The target is a DUF433 domain-containing protein from Chloroflexota, possibly a single domain of it: MVTVESIDLITIDPDMRGGRPCIAGTGLRVIDITMATIFHDRTPGEIASDFDVSLAEVYAALAYYYQHKAQLDQDIREQVSIAQQFKQQSLGSQHASLLS

The starting binder is a nanobody (VHH): QLQLVESGGGLVQPGGSLRLSCAASGFKISRFDLAWVRQPHGKGLEYIATIELVGGETWYSDSVKGRFTISRDNAKNTLYLQMNSLKPEDTAMYYCAKTDFDTDSGEITMYKGQGTQVTVSS

Predicted starting complex, target first:
């Protein structure tokens, strides 16, 4: 008989980060870990050290990413686009796009 | 319980300098994008500096670029703003903020502290 074992390191809480998948208890989104590897070429060990999380938590976030890749790639593209637009603004004092 | 406590404000003459500090508790600043915002009396909030979680990339508004420097010390869980060449127009309440960029709403949400007053006058 095969028993399925769970790794309970990634959570979705509607009250945290807009319901984005996070490393449990940290507020770090799975896409934060993914962007660190893709855009900043960080190793899992460097990520664990930089964000003060366990190596198991880093690998769980990466595993979750690859299981949900299509959706999370879209989220990453949106984040990058919005961040680039924010930095290209010359005003810096606009409220509507910078406040909840 | 999350807490941000700003300090280091005060009265300074034009051309002077101040260094603001923001002590965080209840969360690790190494895990979030951070910002300094200010509110001149009777006016709305203005983002003046940000520092990104990954890579430490900074952004400054045109009004402070070249004069202000955002930095953080993850070991002390503290965010800083070095303010040089201060002008009367910099007079405001200054807040540090933990920010979250929510792609669903298209807005940045933030949690900020009580603030520290900076007054630049002769």

The site spans several target helices and loops. Target Arg17 and Arg20 form a basic patch that pairs with binder Asp100 and Asp104, while target Asp52 and Lys87 pair with binder Lys28 and Glu52. Target Leu28, Phe51, Ile82 and Phe86 offer nonpolar surface, and the target's C-terminal tail runs alongside binder Ile108. Residues are numbered sequentially along each chain, without an antibody scheme.

All structures and binding effects described here are computed rather than measured. Each round makes an edit to the baseline, the best binder so far.

Round 1 tests Asp100Glu, lengthening a side chain that forms a salt bridge with target Arg17. Predicted binding is essentially unchanged, and the baseline stands. Glutamate makes the same bridge, which suggests that the flexible arginine accommodates either length of acid.

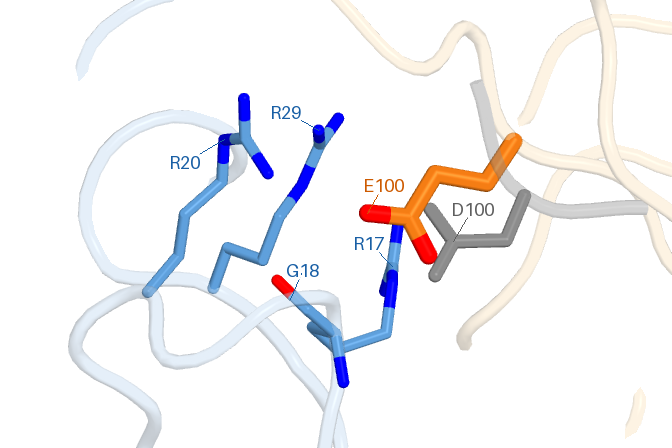
Asp100Glu beside target Arg17, Arg20 and Arg29, with the old side chain in gray, the new one in orange and target residues in blue. In every panel, a dashed line is a polar contact in that particular model; some don't hold up in repeat predictions, and the text doesn't count them.

In round 2, Phe32Ser replaces a ring that rests against target Gly27. The predicted effect is strongly negative, so phenylalanine stays. No reliable bound arrangement emerges with serine. Glycine leaves its backbone open to a flat ring, and serine is probably too small to cover that surface.

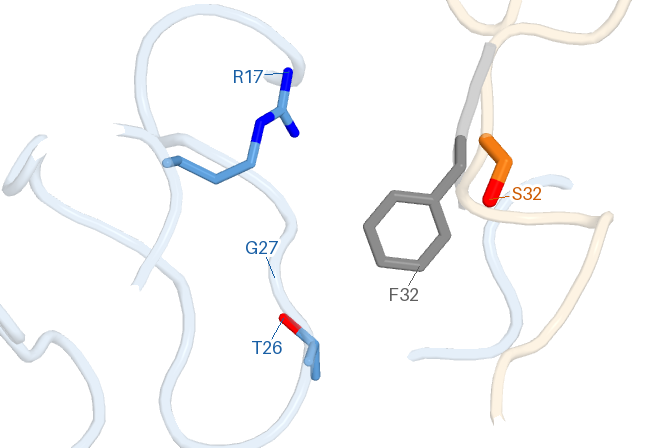
Phe32Ser with target Arg17, Thr26 and Gly27.

Round 3 brings Met110Gly, where the methionine only grazes target Leu99. The edit is predicted to boost binding greatly and enters the baseline. The glycine backbone hydrogen-bonds to target Ser100, including a main-chain pairing, and binder Phe32, Val37 and Leu45 gain contacts with target Arg17, Leu99 and Ala96, respectively. Removing the side chain likely lets the target's tail settle closer against the nanobody.

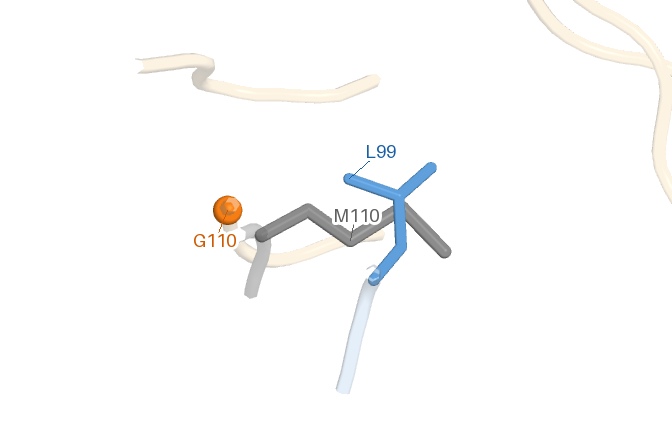
Met110Gly beside target Leu99.

Round 4 turns to Arg31His. The arginine lies against target Thr26 and Leu28 and hydrogen-bonds to the backbone of target Phe51 and Asp52. This variant is expected to be a stronger binder and becomes the baseline. Histidine keeps all but the Asp52 bond, adds packing against target Phe51, and bonds through its backbone to target Arg17. Binder Lys28 picks up the Asp52 backbone, although binder Val54 loses target Met35. The compact ring may fit this partly nonpolar patch more snugly than the long arginine.

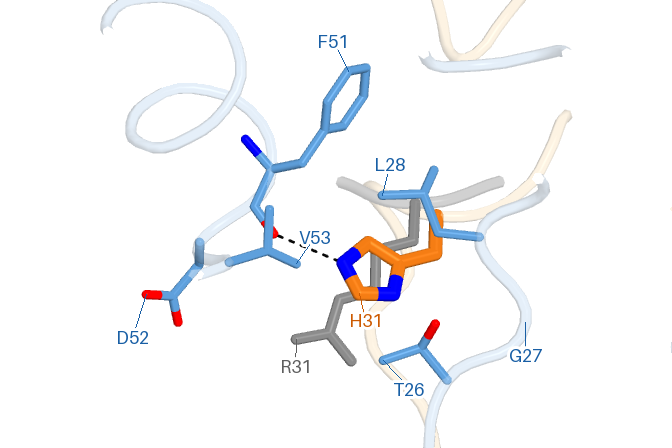
Arg31His among target Thr26, Leu28, Phe51 and Asp52.

In round 5, Gly106Val adds a side chain where the binder only brushes target Ile82 and His95. It is predicted to impair binding and is set aside. Valine reaches target Phe86, but the nanobody shifts and, despite gains elsewhere, its Val37, Leu45 and Tyr47 lose contacts with the tail. A residue branched so near the backbone may distort the binder's loop.

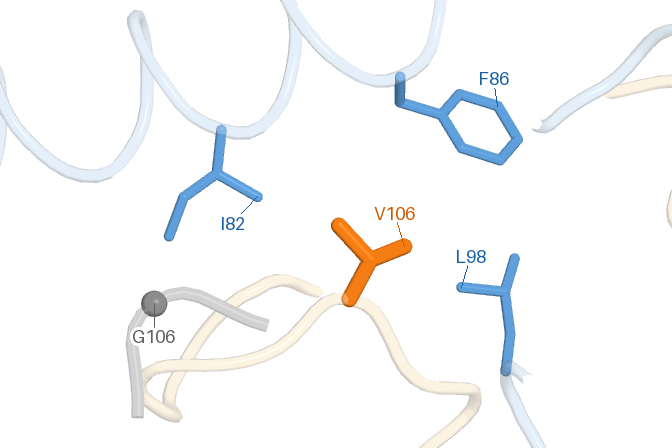
Gly106Val with target Ile82, Phe86 and Leu98, the old binder laid onto the new pose.

Round 6 examines Gly110Asp, at the glycine whose backbone bonds to target Ser100. The edit is expected to hurt, and glycine remains. Aspartate finds no lasting partner, the pose moves, and binder Tyr47 and Ala97 lose target Ala96 and Leu99, respectively. As with methionine, a side chain here seems to obstruct the backbone pairing.

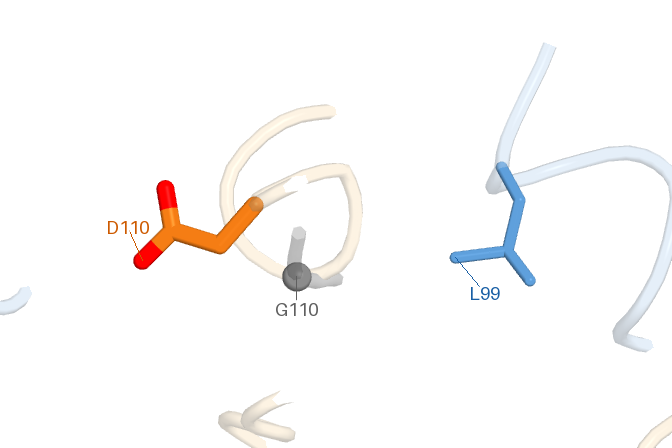
Gly110Asp beside target Leu99.

Round 7 tries Phe32Lys on the ring that now touches both Arg17 and Gly27 of the target. The variant is expected to be a much weaker binder and is dropped. It cannot be placed on the target with confidence, so there are no new contacts to read. Losing the ring while bringing a positive charge near Arg17 is a plausible cause.

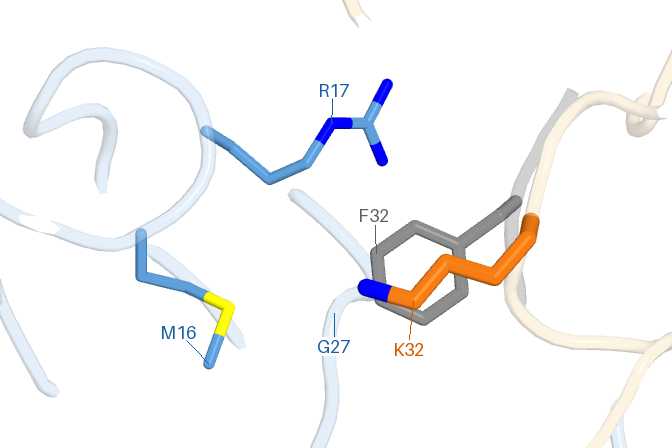
Phe32Lys with target Met16, Arg17 and Gly27.

The edit in round 8 is Phe101Ile. This phenylalanine sits against target Gln79 and Ile82, with a backbone hydrogen bond to target Arg20. The predicted effect is positive, and isoleucine is carried forward. It keeps both packing partners, adds target Ala83, and bonds through its backbone to Gln79 instead. Binder Val54 also regains target Met35. The smaller aliphatic side chain probably nests more closely against this target helix.

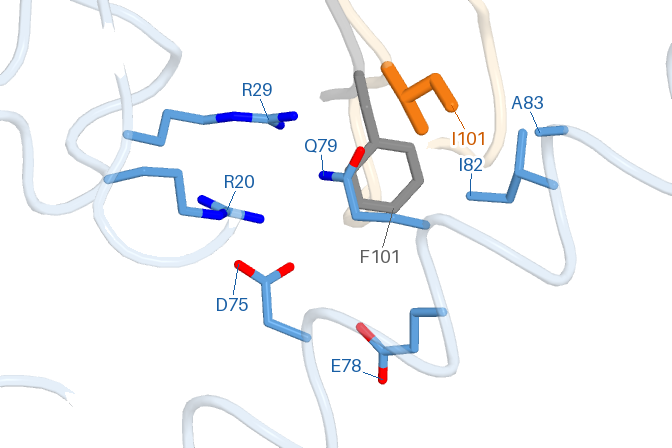
Phe101Ile among target Arg20, Gln79, Ile82 and Ala83.

In round 9, His31Asp replaces the residue that engages target Arg17, Thr26, Leu28 and Phe51. It is predicted to diminish binding sharply, so histidine is retained. Aspartate holds no stable contact, the nanobody shifts, and binder Lys28 loses both its salt bridge and its hydrogen bond to target Asp52. A short acid likely covers the patch poorly and may be repelled by Asp52.

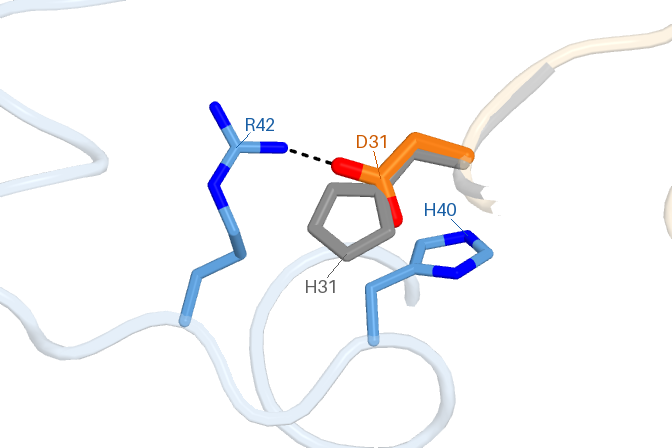
His31Asp with target His40 and Arg42, the old binder laid onto the new pose.

Round 10 tests Gly106Lys, at the glycine that skims target Ile82 and His95. The predicted effect is neutral, leaving the baseline as it is. Lysine lies against Ile82. The position evidently has room for a side chain, so valine's penalty may stem from its branched shape.

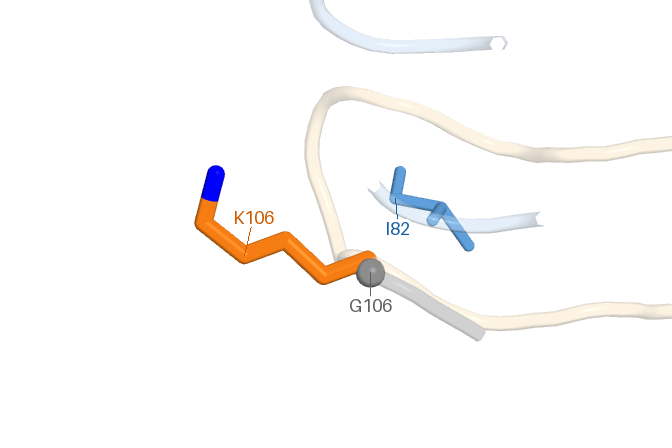
Gly106Lys beside target Ile82.

Round 11 applies Thr109Ile to a threonine resting on target Leu98. The edit is predicted to impair binding and is not kept. Isoleucine meets target Ser97 instead, while binder Val37 and Leu45 move from target Leu99 and Ala96 onto Leu98. The extra bulk appears to push the tail into a less favorable alignment.

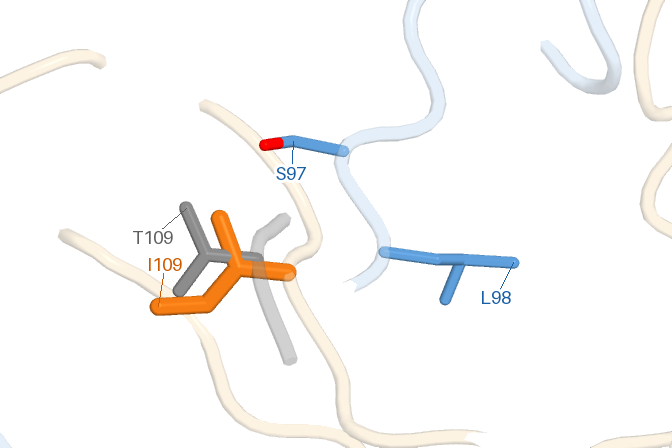
Thr109Ile with target Ser97 and Leu98.

In round 12, Glu107Lys reverses the charge of a residue that hydrogen-bonds to target His95 and leans on both His95 and Leu98. Binding is expected to stay about the same, and the baseline keeps glutamate. Lysine gives up the hydrogen bond but preserves the packing, suggesting that the side chain's carbon stem matters more than its charged tip.

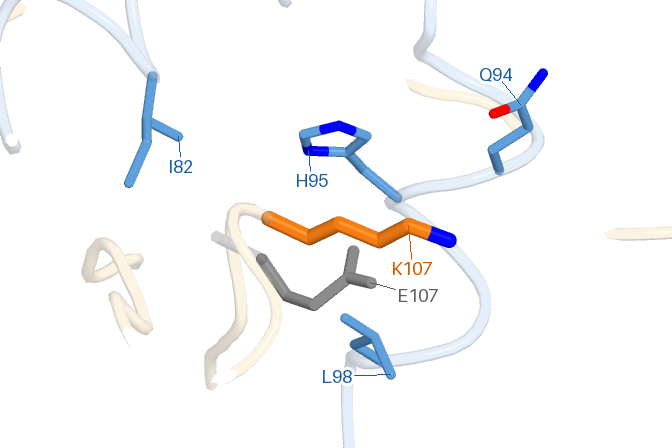
Glu107Lys with target Ile82, Gln94, His95 and Leu98.

Round 13 makes Gly110Asp on the baseline that now carries Ile101, with the glycine still bonded to target Ser100. The predicted effect is strongly negative, and the edit is discarded. Aspartate makes only glancing contact with target Ser97. In the shifted pose, binder Asp102 gains a salt bridge to target Arg29, but binder Val37, Leu45 and Tyr47 lose contacts toward the target's C-terminus. The new bridge apparently cannot make up for the loosened tail.

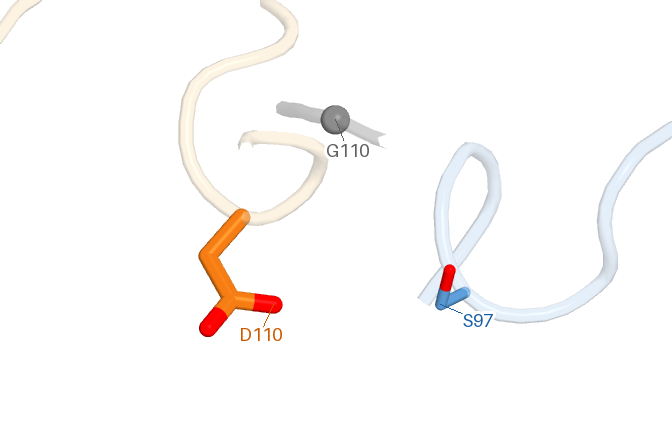
Gly110Asp with target Ser97, the old binder laid onto the new pose.

Round 14 tests Phe32Asp, exchanging the ring against target Arg17 and Gly27 for an acid. This variant is expected to be a weaker binder, so the ring stays. Aspartate forms a salt bridge with Arg17 but leaves Gly27, and binder Asp100 loses a bridge to target Arg29. Complementary charge may explain why the penalty is milder than for serine or lysine, though the baselines differ. None of the three seems to replace the ring's flat surface.

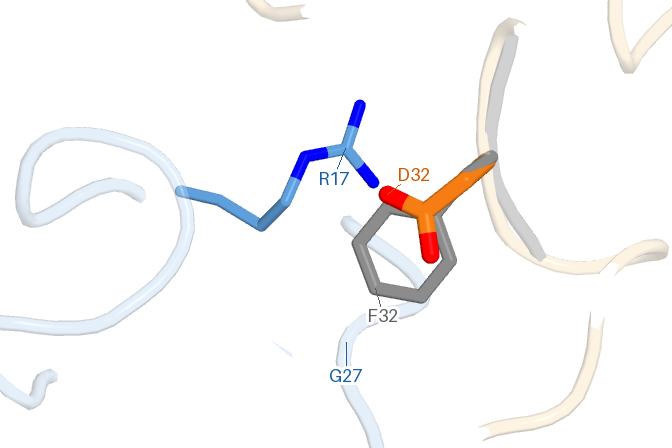
Phe32Asp with target Arg17 and Gly27.

In round 15, Asp100Ala removes the carboxylate that bridges target Arg17 and Arg29. The edit is expected to hurt considerably and is left out. Alanine has no persistent contact with the target, and binder Val37 and Tyr47 lose contacts along the tail. The charge pairing probably helps to position the wider interface.

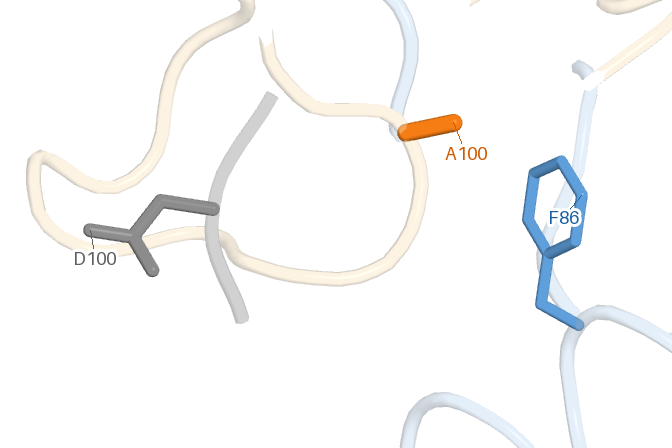
Asp100Ala with target Phe86, the old binder laid onto the new pose.

Round 16 makes Asp100Glu at the same aspartate, paired with target Arg17 and Arg29. No appreciable change in binding is predicted, and aspartate remains. Glutamate keeps only the bridge to Arg17. Set beside alanine, this suggests that an acid reaching Arg17 is the main requirement and that the second bridge is dispensable.

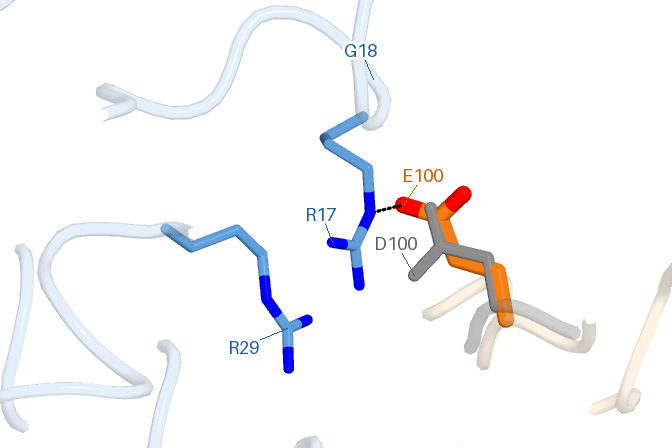
Asp100Glu with target Arg17, Gly18 and Arg29.

The best design overall is Arg31His + Phe101Ile + Met110Gly. Its interface is modelled with confidence, and it is expected to be a much stronger binder than the starting nanobody.

Its sequence is: QLQLVESGGGLVQPGGSLRLSCAASGFKISHFDLAWVRQPHGKGLEYIATIELVGGETWYSDSVKGRFTISRDNAKNTLYLQMNSLKPEDTAMYYCAKTDIDTDSGEITGYKGQGTQVTVSS

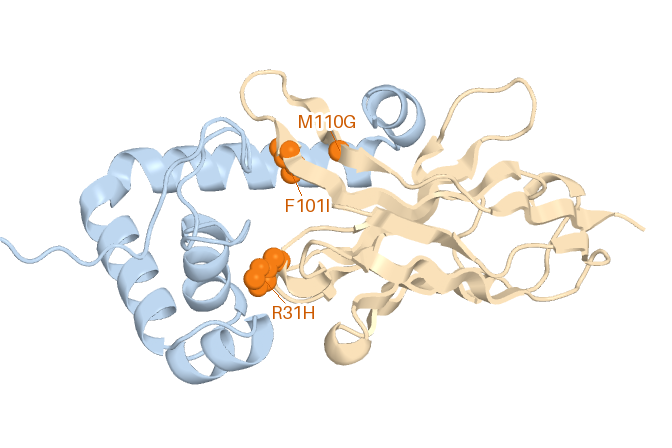
The whole final complex, with the target in pale blue, the binder in pale orange and the side chains that differ from the start as orange spheres.

Against this target, the predictions favor a binder that engages the arginine-rich loops and the C-terminal tail together. At the loops, they favor an acid of either length at binder position 100 for target Arg17, phenylalanine at 32 over target Gly27, and histidine at 31 against target Thr26, Leu28 and Phe51. Isoleucine at binder position 101 suits the target helix at Gln79, Ile82 and Ala83. At the tail, they favor glycine at binder position 110 for backbone pairing with target Ser100, and threonine at 109 against target Leu98, with binder Val37, Leu45 and Tyr47 supplying nonpolar support.

Binder positions 106 and 107 accept lysine with little predicted change. The edits the predictions disfavor are those that remove the ring at 32 or the charge at 100, put aspartate at 31 or valine at 106, or crowd the target's tail with isoleucine at 109 or a side chain such as methionine or aspartate at 110.